# Mutating a minibinder against ferrous iron transport protein A

The target is ferrous iron transport protein A from *Piscirickettsia*.

Target sequence: MNTSSLQAGTSYKVKKISKNIDKNYRHKLLSMGIMPGSTFRIERVAPLGDPLYIIVKDYALCIRRKELALLELESIL

Starting binder: MRVKVSKKLLRRFVDKIDELADKEGLSFNDVLMELERRTGVPLKIMMAIIMGGDGKPGVVEETDESITIELPVDIDADKLLEELIAKLDEEENQ

All structures and binding changes here come from a computational model assessing predicted interfaces, and none is measured.

## R11S

The mutation R11S, in the binder's first helix, leaves computed binding about level. Arginine lies against the target's L48, whereas serine only grazes it. That packing seems to contribute little, and the starting binder remains the best design so far.

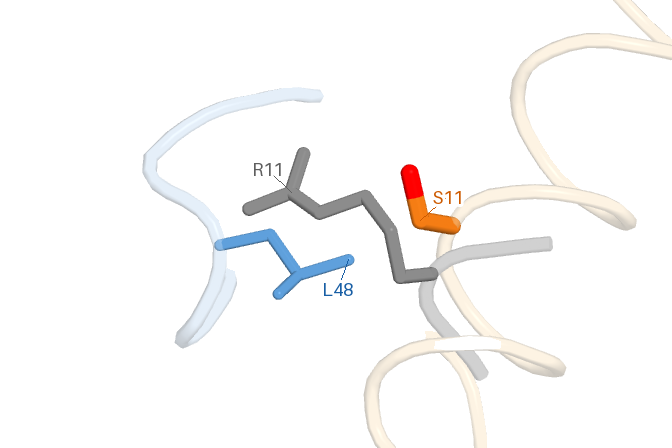
R11S beside the target's L48, with the old side chain in gray, the new one in orange and the target in blue. In every panel, a dashed line is a polar contact in that particular model; a bond that most other predictions lack is treated as absent in the text.

## D22W and M51V

Together, D22W and M51V are predicted to be tolerated. In the first helix, tryptophan trades aspartate's salt bridges with the target's R64 and K66 for packing against K66. In the third, valine still touches the target's R44 and Y53 but gives up methionine's reach to V45, A46, L52 and C62. New contacts elsewhere, including a backbone hydrogen bond from binder G55 to target R44, may offset the losses. Neither mutation is kept.

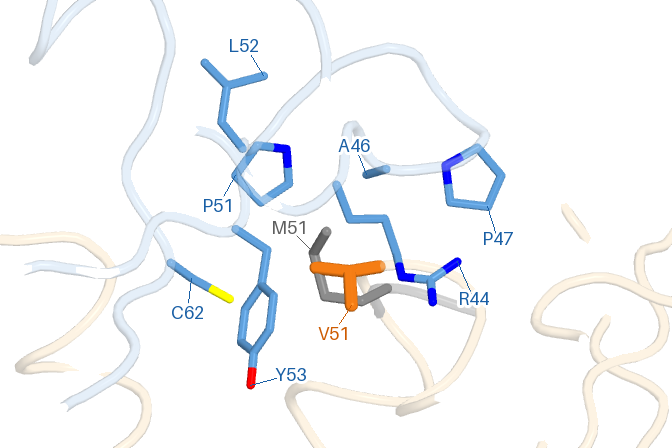
M51V among target residues including R44, A46, Y53 and C62.

## G53F

Computed binding holds steady with G53F. This loop glycine hydrogen-bonds through its backbone to the target's R44, and phenylalanine instead rests against R44 and the target's Y53. The exchange looks roughly even, and glycine stays.

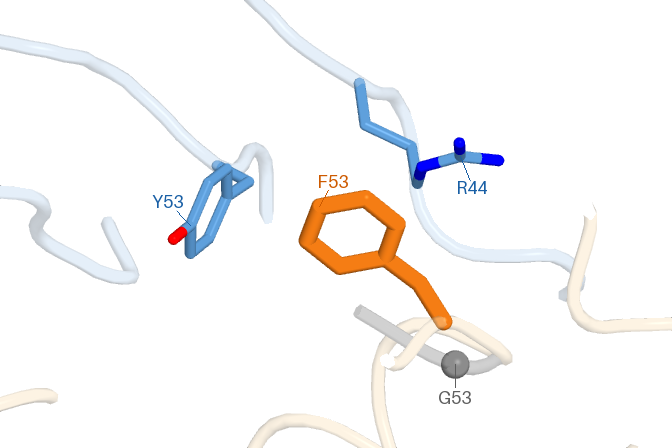
G53F with the target's R44 and Y53.

## D22E and D54H

Pairing D22E with D54H makes no appreciable difference to computed binding. Glutamate preserves the salt bridge to the target's K66 but loses the one to R64, suggesting that position 22 need not make both. Binder loop residue 54 only skims the target's R44 with either side chain. The pair is set aside.

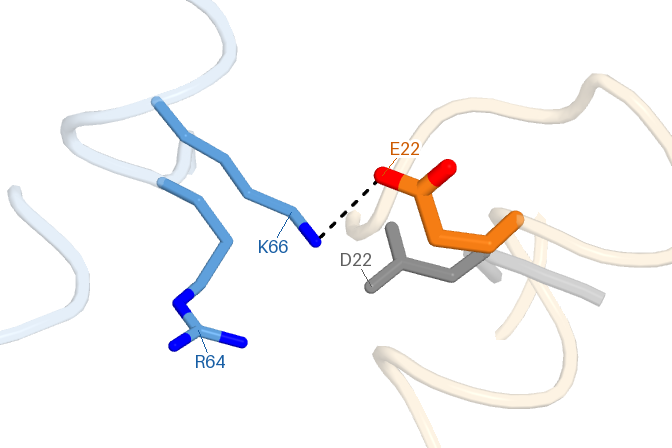
D22E with the target's R64 and K66.

## R11A, F28Y and L32I

The combination of R11A, F28Y and L32I is predicted to be neutral. Alanine largely releases the target's L48. In the second helix, tyrosine retains phenylalanine's packing against the target's P51 and R64, though the contact with C62 and a backbone hydrogen bond to E67 disappear. Isoleucine loses leucine's marginal contact with the same cysteine. Keeping an aromatic ring at position 28 may be enough, but none of these mutations is carried forward.

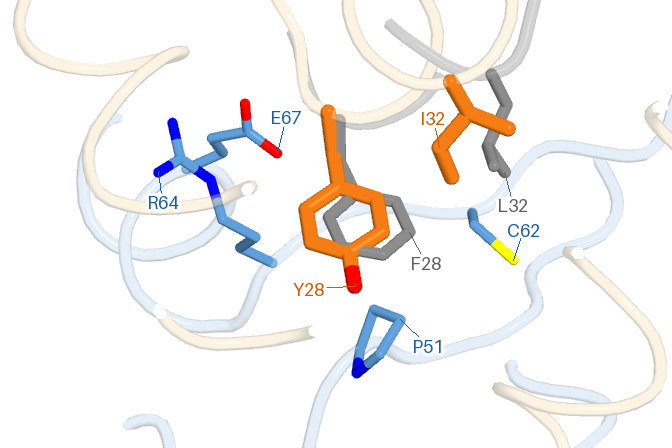
F28Y and L32I with the target's P51, C62, R64 and E67.

## R11E

With R11E, computed binding is essentially unchanged. Glutamate, like serine and alanine, makes only glancing contact with the target's L48. Since even charge reversal is tolerated, position 11 appears to contribute little electrostatically. Arginine remains.

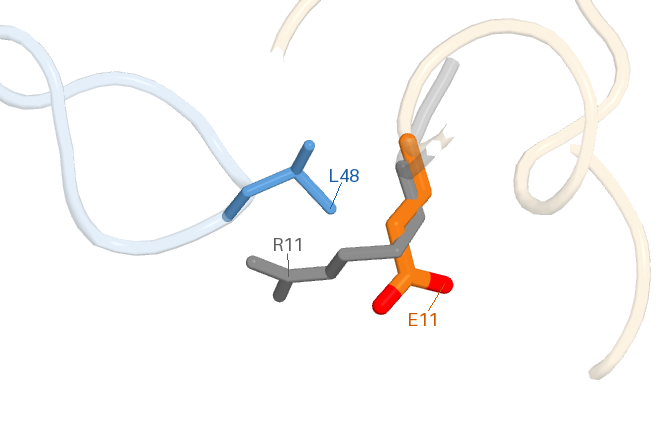
R11E beside the target's L48.

## V14F and D18L

Computed binding goes down when V14F and D18L enter the first helix. Beforehand, valine sits against the target's L48, while aspartate forms salt bridges with its R64 and K66. The variant cannot be placed reliably on the target, so its contacts offer no explanation. Crowding by phenylalanine and loss of the negative charge are both plausible causes. The pair is dropped.

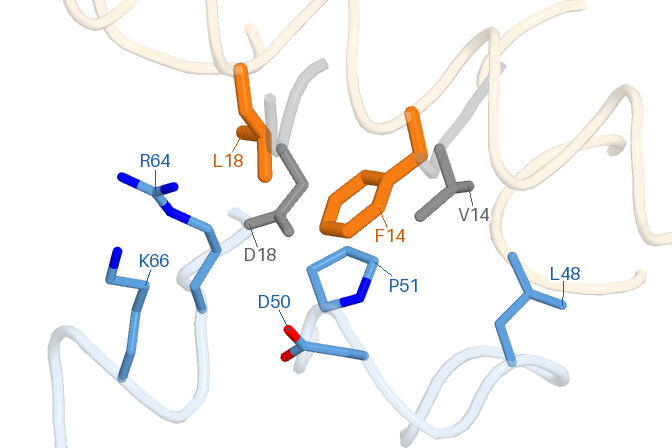
V14F and D18L with the target's L48, D50, P51, R64 and K66.

## S27T and I67L

S27T with I67L is predicted to be advantageous. In the loop before the second helix, serine only brushes the target's Y25, K28 and M32, whereas threonine settles against them. In the third strand, residue 67 touches the target's P47 both before and after. Binder L32 also gains packing with target C62, and binder M47 with target A60.

Threonine's extra methyl group probably suits the aromatic and aliphatic surfaces around it, although its effect cannot be separated from leucine's. This variant becomes the best design so far.

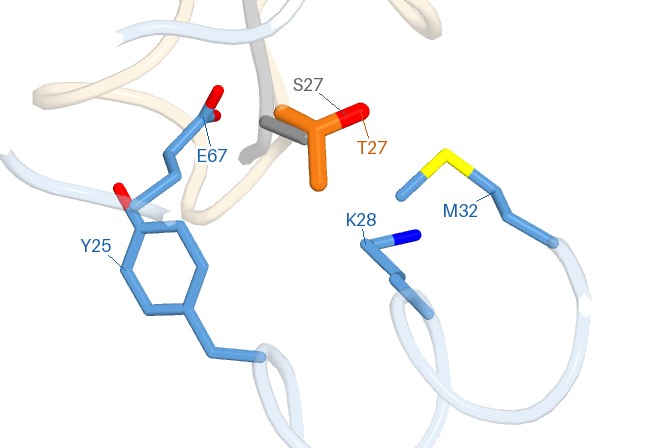
S27T with the target's Y25, K28, M32 and E67.

## M47W and M51E

Adding M47W and M51E sends computed binding sharply down. These third-helix methionines cover a largely nonpolar patch, with M47 on the target's Y53, A60, L61 and C62, and M51 spreading from Y53 and C62 toward R44 and A46. The model gives no dependable arrangement for the variant. A rigid indole may not fit, or a carboxylate may be costly to bury. Both mutations are discarded.

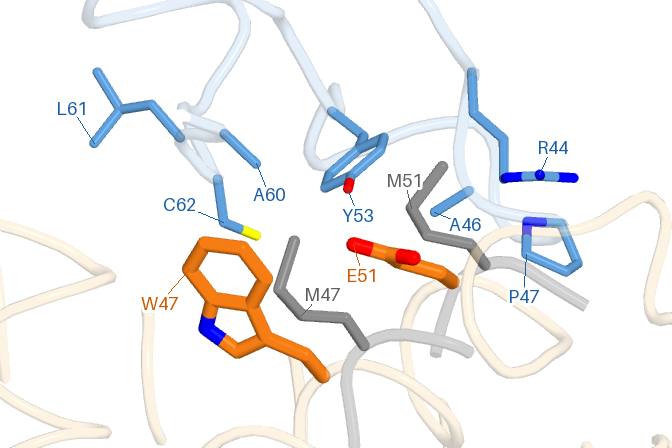
M47W and M51E among target residues including R44, Y53, A60, L61 and C62.

## D30E

D30E, in the second helix, is predicted to be tolerated. The longer acid keeps the salt bridge with the target's K28 and adds packing against it, while binder N29 gains a hydrogen bond to the backbone of target C62. These additions bring no clear computed benefit, so aspartate stays.

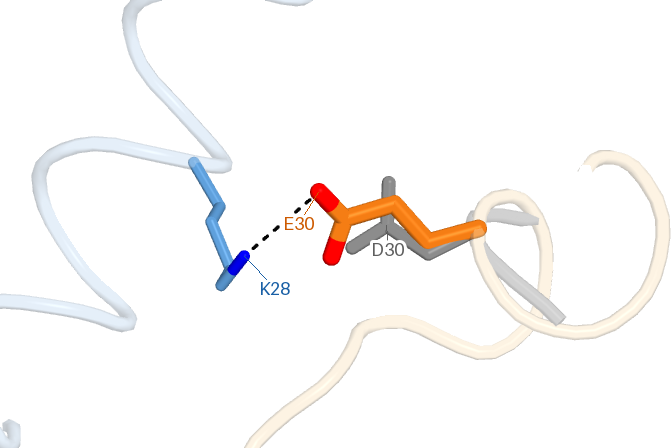
D30E beside the target's K28.

## D18I, N29Q and L32V

The variant carrying D18I, N29Q and L32V has lower computed binding. Isoleucine cannot make aspartate's salt bridges to the target's R64 and K66, and valine falls short of the target's C62, which leucine reached. Glutamine gains contact, lying against the target's L61 and C62 and hydrogen-bonding to the cysteine's backbone. Binder T27 and M47 also lose some packing. The losses presumably outweigh the gain, and the set is not kept.

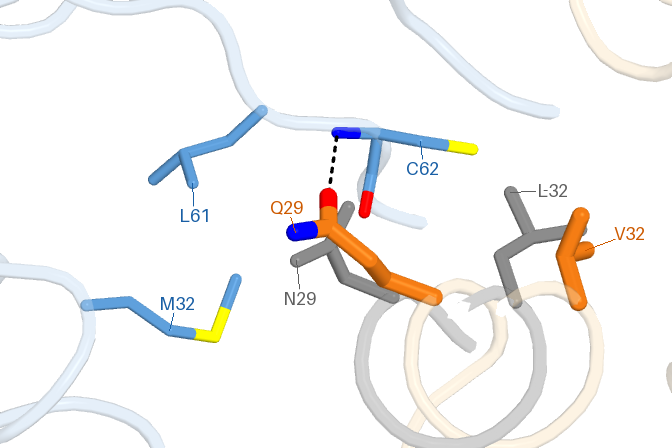
N29Q and L32V with the target's M32, L61 and C62.

## F28A and G53Q

F28A combined with G53Q is predicted to be damaging. Alanine still touches the target's R64 but loses the ring's contacts with P51 and C62, along with the backbone hydrogen bond to E67. The binder's M47 and M51 shed some contacts too. Glutamine preserves glycine's backbone bond to the target's R44, which makes the missing ring the likelier cause. The best design so far is unchanged.

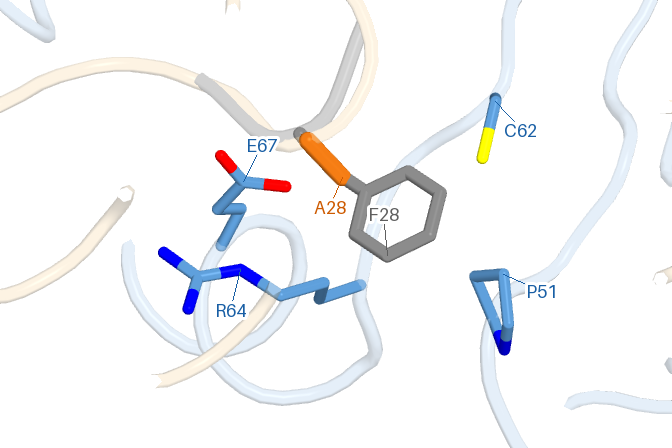
F28A with the target's P51, C62, R64 and E67.

## M51A

Computed binding goes up substantially with M51A alone. Alanine keeps the contact with the target's Y53 but gives up methionine's packing against R44, V45, A46, L52 and C62. A backbone hydrogen bond to target R44 now comes from the neighboring binder G52. Elsewhere, binder T27 and D30 lose their interactions with target K28, and binder L32 its packing with target C62.

The contacts alone do not explain so large a gain. Methionine may be crowded here, with a small, helix-favoring residue letting the end of the helix and the following loop sit more comfortably. The earlier valine, bulkier than alanine and branched, gave no such gain, though it came with D22W. M51A is carried forward.

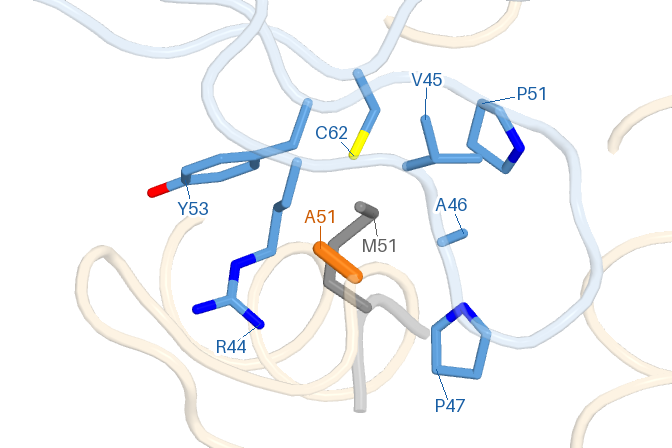
M51A among target residues including R44, V45, A46, Y53 and C62.

## G25N, N29Q and E92I

G25N, N29Q and E92I together raise computed binding. Where the loop glycine made only faint contact, asparagine hydrogen-bonds to the target's D22 and leans on its Y25. At binder position 29, glutamine keeps the contact with target M32, extends to L61 and hydrogen-bonds to the backbone of C62. Residue 92, in the fourth helix, has no lasting contact in either form.

The two amides are the likely contributors, though neither is tested alone. N29Q also appeared alongside D18I and L32V, so those companions may account for that earlier decline. All three new mutations join the best design so far.

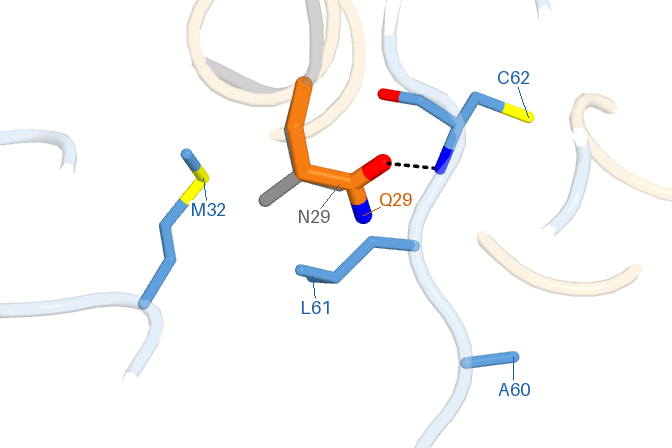
N29Q with the target's M32, A60, L61 and C62.

## L10N, F28V and G58A

As a group, L10N, F28V and G58A are predicted to be severely damaging. In the first helix, polar asparagine abandons leucine's hydrophobic contact with the target's L48. Valine retains the interactions with target R64 and E67 but, like alanine before it, loses P51 and C62. Loop residue 58 remains at the fringe of target R44. Losing nonpolar packing at two separate sites could explain the size of the drop, and the variant is discarded.

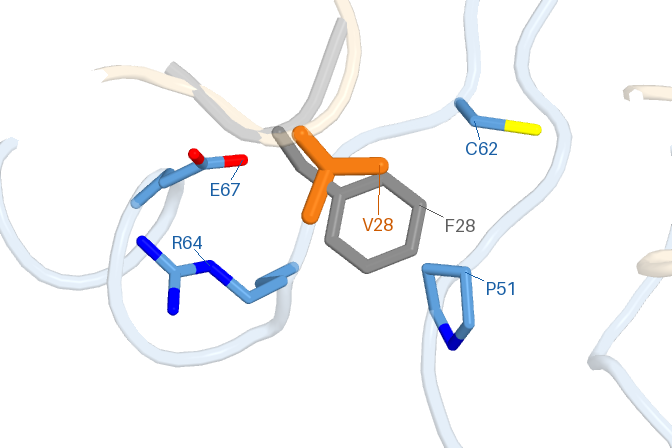
F28V with the target's P51, C62, R64 and E67.

## Q29V

On its own, Q29V brings computed binding down. Valine still meets the target's M32 and L61, but has no amide to bond with the backbone of C62. The salt bridge from binder D18 to target K66 and the backbone bond from binder G52 to target R44 also disappear. Glutamine's hydrogen bond may therefore help position the binder as a whole, and Q29 is retained.

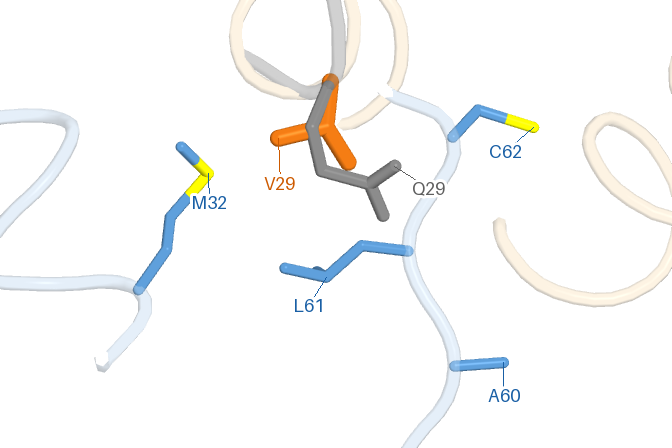
Q29V with the target's M32, A60, L61 and C62.

## A51Q and G52V

With A51Q and G52V, computed binding falls steeply. Glutamine keeps the backbone hydrogen bond to target R44 that alanine makes in the best design so far, but its packing shifts from the target's Y53 to P47. Valine loses glycine's backbone bond to R44 and presses against the target's P51, Y53 and C62. The added bulk probably rearranges the turn out of the third helix, though either mutation could be responsible. Neither is kept.

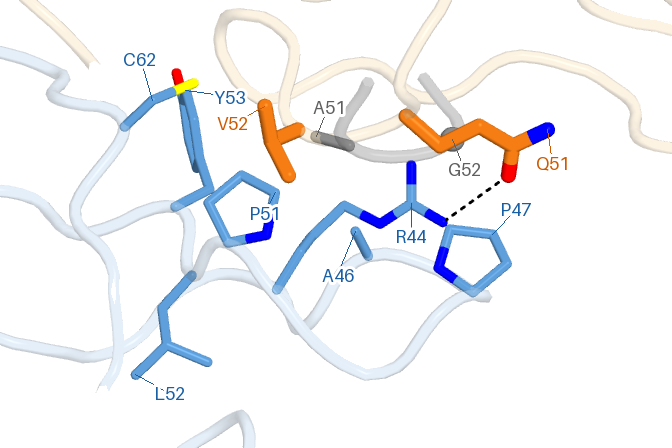
A51Q and G52V among target residues including R44, P47, P51, Y53 and C62.

## The final design and what the target favors

The best design overall carries G25N, S27T, N29Q, M51A, I67L and E92I. Its computed binding is far above that of the start, and its interface is predicted with confidence.

Final binder: MRVKVSKKLLRRFVDKIDELADKENLTFQDVLMELERRTGVPLKIMMAIIAGGDGKPGVVEETDESLTIELPVDIDADKLLEELIAKLDEEINQ

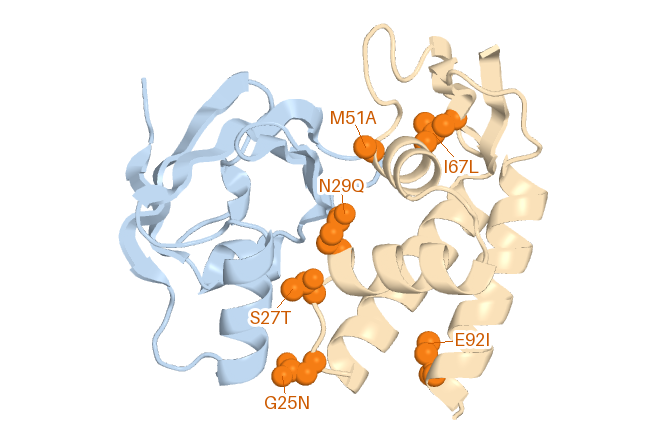
The final complex, with the target in pale blue, the binder in pale orange and the side chains that differ from the start as orange spheres.

The predictions favor a binder that covers the target's nonpolar surface around P51, Y53, L61 and C62 without crowding it. An aromatic ring at binder position 28 appears central, supported by the hydrophobic L32, M47 and I50. Binder L10 and L67 extend this cover to the target's L48 and P47.

The clearest predicted preferences, each tested by a single mutation, are alanine over methionine at binder position 51 and glutamine over valine at 29. The alanine leads into a glycine-rich loop whose backbone engages the target's R44, and the glutamine reaches the backbone of target C62. Combined mutations also support asparagine at 25 and threonine at 27, both against the target's Y25, and an acid at 18 facing its R64 and K66. Binder positions 11, 22 and 53 are more forgiving.

The predictions disfavor shrinking the ring at 28 or putting a nonpolar residue at 18. Bulky or charged replacements at 47, 51 and 52, phenylalanine at 14 and a polar residue at 10 also warrant caution, although all these warnings come from variants with several mutations.